Biochemist: A histidine sits among helices at the site we're discussing, on a histidine kinase from Filomicrobium, possibly just one domain of it.

The target: MSPLDDTPSPAIDLAFLQRYTLGDADLQKEILELFAAQLETSLGKLKSAETAQEWLRAAHTLKGSARTVGAGSLADSAQAAESISDPSDPDSRHKAFVVIEREAQAVAAFLSAHRP

The starting 72-residue minibinder: SEEEKIRKFVERFAILLLISDYGDDDDLFEESLEEIVKEAKKNFDSKKAKEVIKLFFIIILLYGLLNDDDDD

The two are predicted to dock like this:
């Protein structure tokens, strides 16, 4: 019997945030609002990237910020985008961007479902 | 004051994490966050500790916004 069963990982790990925000819902909300603004900016930079350097910087920043707030699946997609074999190739970047955009939509849905 | 020293420590620590490319080292970030939370709880009452932790998150997330690639 395993009373500490694994639960499915949500788009954002709120238990992670609660641990490090000392259970303060207002602090958590402020952090998530900052992240939402950064997410929009990072998605824009990834979508508009024209060089490997622009792509890798944007993917790296998104990975770090997603991990900061406990958005593990989004962070994994950013890690994958950072690790593609040919970041100078627009088709390679686009394929990775589609995955990132899907995970970002899951985060946005999660945030909407768990209030503003 | 001791509180100012700890706030400056948190600011410097967050900046050093950003410079050291913390996005490639998930364990480094989590260890750093745990240390900052531990120090905040050790040195401040609950309200002030939350302010210190908030500062850390603001620096990390705001730095990403300000230091993202310049091209749109």
């Amino acid at each position: 019997m395993s009373p500490l069963d694994d639960t499915p990982s949500p788009a954002i790990d709120l238990a992670f945030l609660q641990r490090y925000t000392l259970g303060d819902a207002d602090l958590q909300k402020e952090i998530l609002e900052l992240f939402a603004a950064q997410l929009e900016t990072s998605l824009g930079k990834l979508k508009s990237a024209e060089t490997a350097q622009e792509w890798l910087r944007a993917a790296h920043t998104l990975k770090g910020s997603a991990r900061t707030v406990g958005a593990g699946s989004l962070a994994d997609s950013a890690q994958a985008a950072e690790s593609i074999s040919d970041p100078s190739d627009p088709d390679s970047r686009h394929k990775a961007f589609v995955v990132i955009e899907r995970e970002a939509q899951a985060v946005a849905a999660f945030l909407s479902a768990h209030r503003p | 004051s001791e509180e100012e020293k700890i706030r400056k420590f948190v600011e410097r620590f967050a900046i050093l994490l950003l410079i050291s490319d913390y996005g490639d080292d998930d364990d480094l970030f989590e260890e750093s966050l745990e240390e900052i939370v531990k120090e905040a709880k050790k040195n401040f009452d609950s309200k002030k500790a939350k302010e210190v932790i908030k500062l850390f998150f603001i620096i990390i997330l705001l730095y990403g916004l300000l230091n993202d690639d310049d091209d749109d």

Structural biologist: Every structure and outcome here is computed, not measured. Mutations belong to the binder, and the residues they touch to the target. Each trial builds on the incumbent, the best design so far, and is compared with it.

Biochemist: How does D21E/D24W/L61S look for binding? D21 hydrogen-bonds to H60, binder D24 pairs with K63, and L61 rests against L34, F35, S65, T68 and V69.

Structural biologist: Poor; predicted binding deteriorates, with no reliable placement. Serine probably leaves that largely hydrophobic patch uncovered, though any of the mutations could contribute.

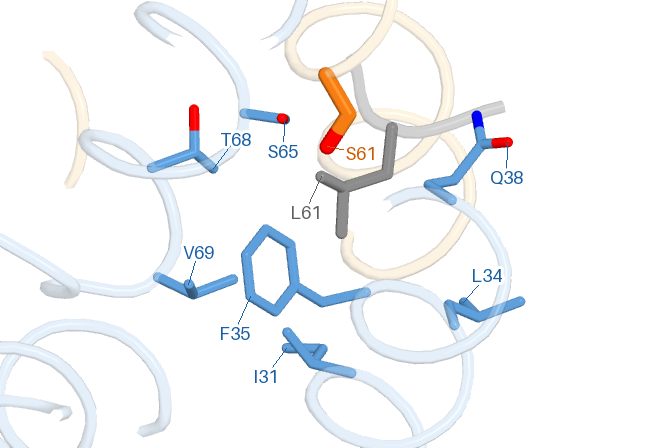
L61S near target L34, F35 and V69, with old side chains gray, new ones orange and target residues blue. These views use one predicted model apiece and draw its polar contacts as dashes; only those that persist from model to model count as bonds in the text.

Biochemist: Does K41Y/D69L lose or gain affinity? K41 lies against L22, while D69 grazes K45 and R57.

Structural biologist: It loses predicted affinity, and its position becomes uncertain. Removing an acid near basic residues may hurt, but such sparse contacts explain little.

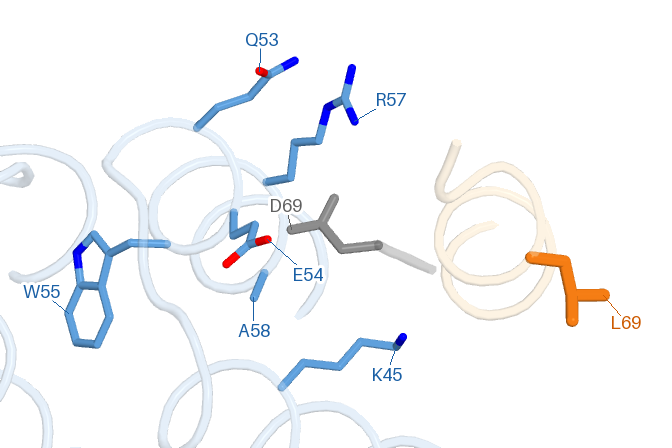
D69L, laid onto the earlier pose, near target K45 and R57.

Biochemist: G23's backbone hydrogen-bonds to K63 and R67, binder E30 brushes R19 and Y20, and L33 contacts F16 and Y20. Does G23L/E30A/L33G weaken or strengthen association?

Structural biologist: It weakens it greatly in the prediction, leaving no dependable pose. The loop may need glycine's flexibility, while glycine at 33 removes hydrophobic contact and could loosen the helix.

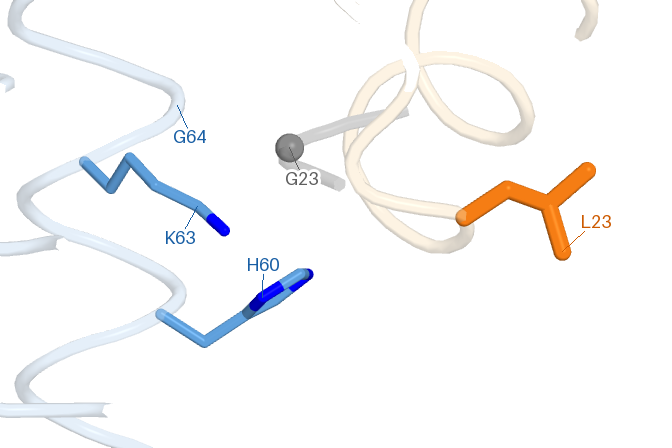
G23L, laid onto the earlier pose, near target H60, K63 and G64.

Biochemist: Would you expect L65Q/D69I to help engagement? L65 touches Q38 and T41; D69 skims K45 and R57.

Structural biologist: No, predicted engagement seems unaffected. Q65 keeps those contacts and hydrogen-bonds to S42 and K45, while I69 grazes K45. Neither original side chain seems essential.

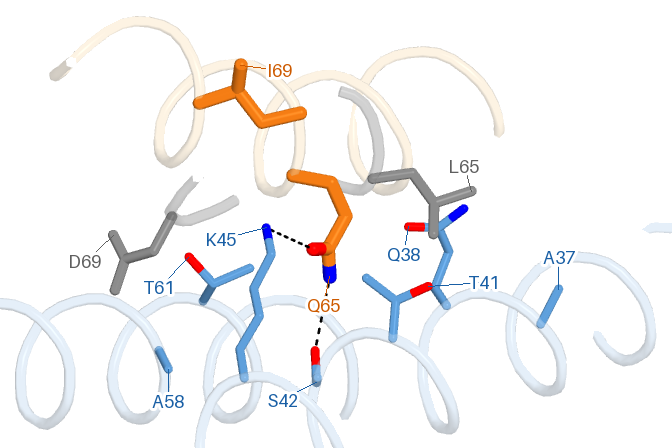
L65Q/D69I near target Q38, T41, S42 and K45.

Biochemist: How does D24P/L33F/A49S look? Binder D24 pairs with K63, L33 meets F16 and Y20, and A49 just reaches L22.

Structural biologist: Poor; computed binding deteriorates and no convincing pose emerges. Proline forfeits the salt bridge and constrains the loop, and phenylalanine may crowd the target's aromatics.

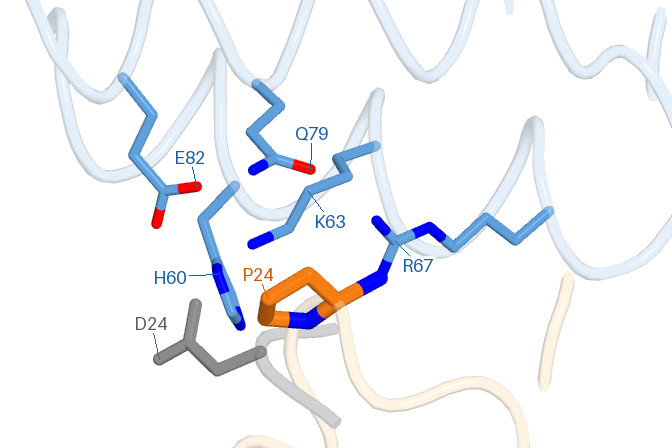
D24P near target K63, R67 and E82.

Biochemist: Does L33K/I58R lose or gain affinity? L33 covers F16 and Y20, and I58 covers L34.

Structural biologist: It loses predicted affinity, without a trustworthy placement. Both mutations put charge against hydrophobic surface, which is probably costly.

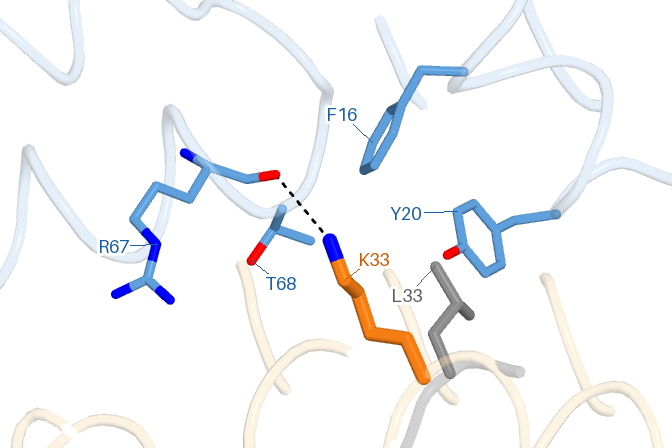
L33K near target F16 and Y20.

Biochemist: Does F29L/F57Y/D72Q weaken or strengthen association? F29 touches T68, F57 touches I31 and T68, and D72 has no stable partner.

Structural biologist: It strengthens predicted association and becomes the incumbent. L29 reaches R67 as well as T68. Y57 keeps the ring's contacts and hydrogen-bonds to T68's backbone, while Q72 remains unengaged. Satisfying that backbone group plausibly helps, though the hydroxyl isn't tested alone.

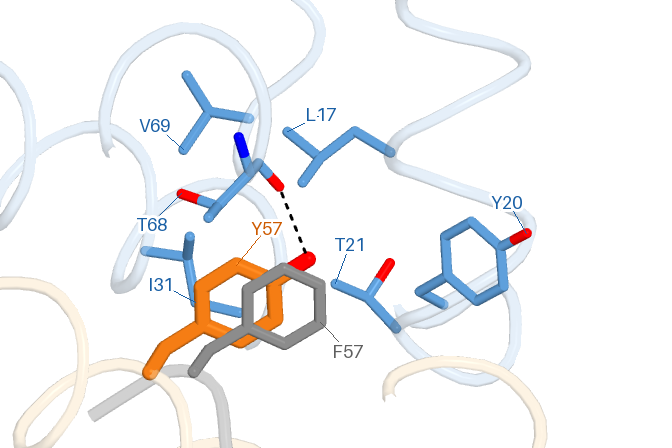
F57Y near target I31 and T68.

Biochemist: Would you expect F56I/L65D to help? F56 has no lasting target contact. L65 touches Q38 and T41, and its backbone now bonds to K45.

Structural biologist: Yes, it should help, and both mutations carry forward. Yet I56 makes no steady contact and D65 merely brushes T61, so the contacts don't explain the predicted gain.

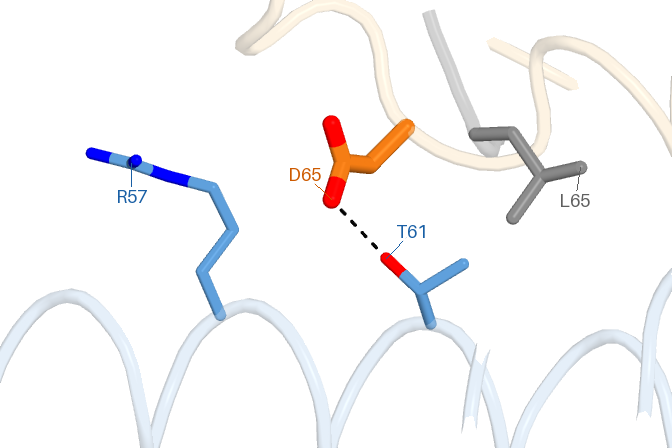
L65D near target R57 and T61, with the old binder laid onto the new pose.

Biochemist: How does D26M/L29F/N67Q look? D26 forms a salt bridge with R67, L29 touches R67 and T68, and N67 grazes R57.

Structural biologist: Poor; modelled binding deteriorates. M26 lies against R67 without the charge pairing, F29 keeps only T68, and Q67 still grazes R57. Binder Y22 also loses T68. Leucine may simply fit position 29 better.

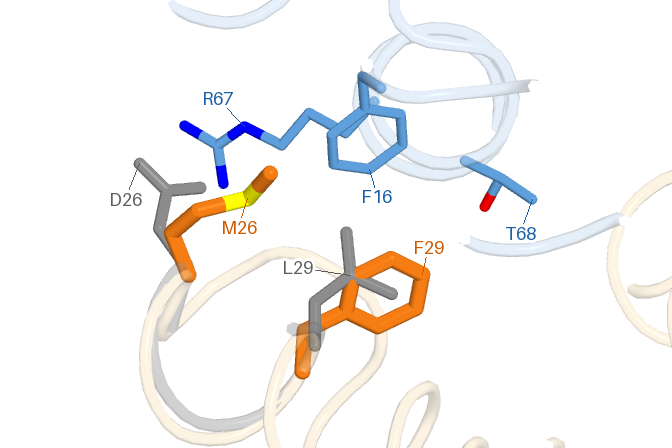
L29F and D26M near target F16, R67 and T68.

Biochemist: Does D26V/K54R/D68N lose or gain affinity? D26 pairs with R67, K54 touches L27 and pairs with target E30, and D68 currently lacks a steady partner.

Structural biologist: Neither is predicted, so the incumbent stays. V26 rests on R67, R54 preserves lysine's interactions, and N68 meets H60. The salt bridge from 26 looks dispensable here, unless the other mutations compensate.

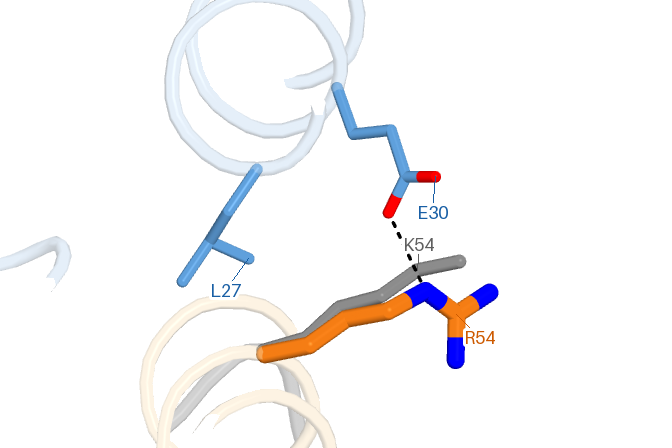
K54R near target L27 and E30.

Biochemist: Binder D24 pairs with K63, L33 contacts F16 and Y20, and E34 leans on Y20. Does D24R/L33Q/E34R weaken or strengthen association?

Structural biologist: It weakens predicted association severely, and the pose becomes unreliable. Arginine at 24 would face positive K63 and R67, while glutamine offers the aromatics a less hydrophobic partner.

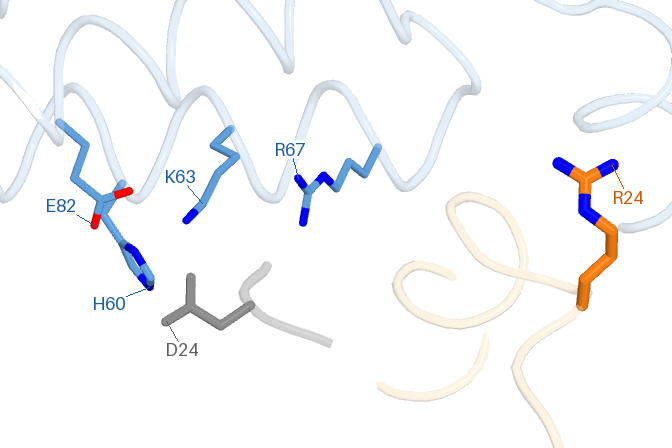
D24R, laid onto the earlier pose, near target K63, R67 and E82.

Biochemist: Would you expect D21M/S46I/L61F to help? D21 hydrogen-bonds to H60, S46 has no regular contact, and L61 touches L34, F35 and S65.

Structural biologist: Yes, it should help, making this the incumbent. M21 lies across G64, S65 and T68, its backbone bonding to R67. I46 reaches L22, F61 keeps leucine's partners, and binder Y22 trades T68 for H60 and T61. Fuller nonpolar coverage probably helps, with the credit undivided.

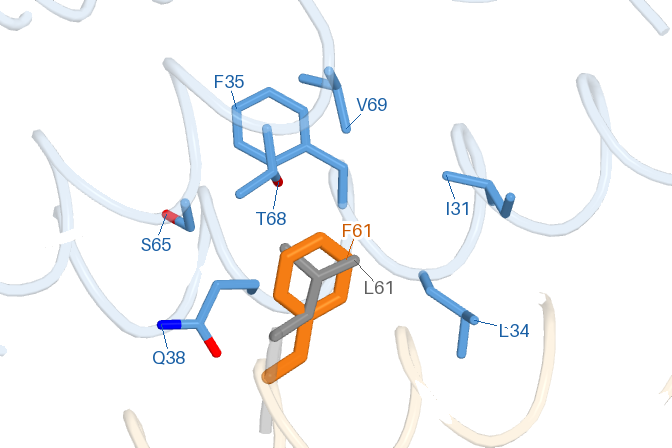
L61F near target L34, F35 and S65.

Biochemist: How does D26V/V37A look? D26 pairs with R67, and V37 sits against Y20 and L22.

Structural biologist: Very poor; predicted binding deteriorates sharply and the binder shifts. V26 has no steady contact, A37 scarcely reaches L22, and binder Y22 leaves H60 and T61. Since D26V is tolerated in an earlier combination, I suspect the lost bulk at 37.

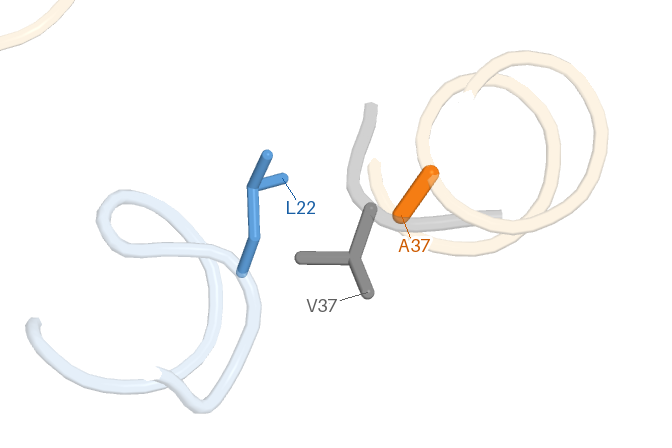
V37A near target L22, with the old binder laid onto the new pose.

Biochemist: Does E30V/F61H lose or gain affinity? Binder E30 touches F16, and F61 touches L34, F35 and S65.

Structural biologist: It loses predicted affinity. V30 only skims F16 and Y20. H61 retains L34 and F35 and hydrogen-bonds to Q38, but a polar ring probably suits this patch poorly, echoing the serine variant.

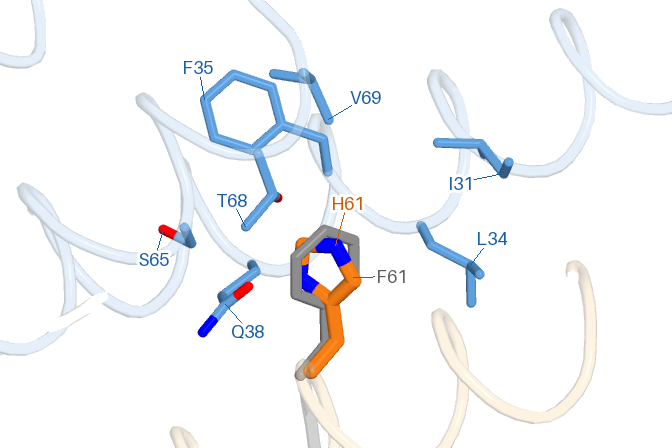
F61H near target L34, F35 and Q38.

Biochemist: Does M21Q/Y22H/G64A weaken or strengthen association? M21 spans G64, S65 and T68; Y22 touches H60, T61 and G64; the binder's own G64 brushes K45 and T61.

Structural biologist: It weakens it in the model. Q21 hydrogen-bonds to T68 and G64's backbone, H22 bonds to H60, and A64 grazes T61. However, binder Y57 loses its bond to T68. The new polar contacts may not repay the cost of shedding water.

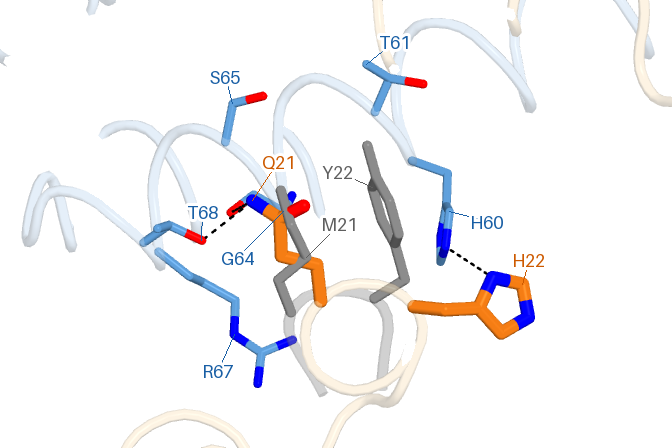
M21Q and Y22H near target H60, G64 and T68.

Biochemist: Would you expect K5R/Y22H/K54R to help? K5 has no steady partner, Y22 touches H60, T61 and G64, and K54 touches L27 and pairs with target E30.

Structural biologist: No, predicted engagement is about the same. R5 stays unengaged, H22 contacts H60 and T61, and R54 keeps the salt bridge. With histidine tolerated here, M21Q or G64A seems likelier to explain the previous loss.

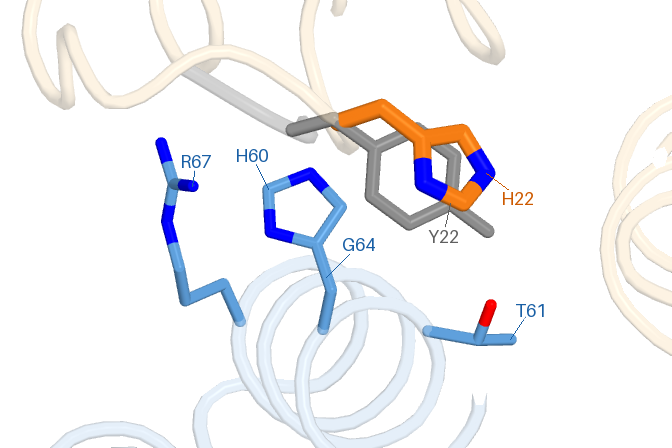
Y22H near target H60, T61 and G64.

Biochemist: Which design comes out best?

Structural biologist: The one carrying F29L/F57Y/D72Q, F56I/L65D and D21M/S46I/L61F. It is predicted to bind far better than the start, with a confidently modelled interface.

Its sequence: SEEEKIRKFVERFAILLLISMYGDDDDLLEESLEEIVKEAKKNFDIKKAKEVIKLIYIIIFLYGDLNDDDDQ

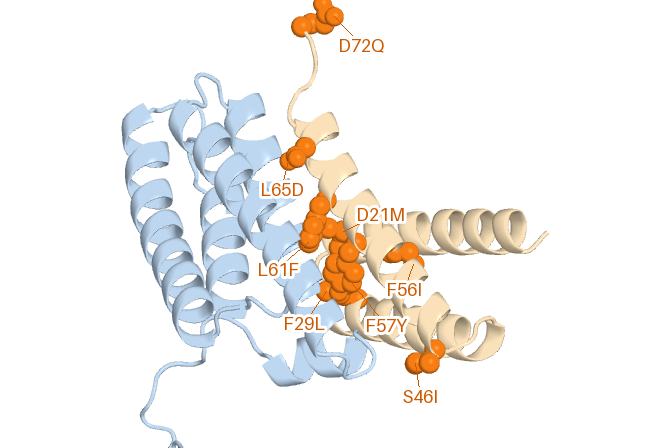
The final complex, with the target pale blue, the binder pale orange and side chains differing from the start as orange spheres.

Biochemist: What does this target want from a binder?

Structural biologist: The predictions favor broad hydrophobic coverage with charged partners around it, though every mutation is judged in combination. That means binder F61 and I58 against target L34, with F61 also on F35; L33, V37 and I46 along target F16, Y20 and L22; and M21 over target G64, S65 and T68. Binder Y57 covers target I31 while bonding to T68's backbone, and L29 rests on target R67.

They also favor keeping the binder's G23 and D24 beside target R67 and K63, and a positive side chain at 54 for target E30. Position 22 appears to accept tyrosine or histidine, and 65 needn't be hydrophobic. The changes to avoid are polar residues at 33, 58 or 61, shrinking 37, and replacing the loop's glycine or its aspartate at 24. Extra hydrogen bonds alone don't reliably improve predicted binding.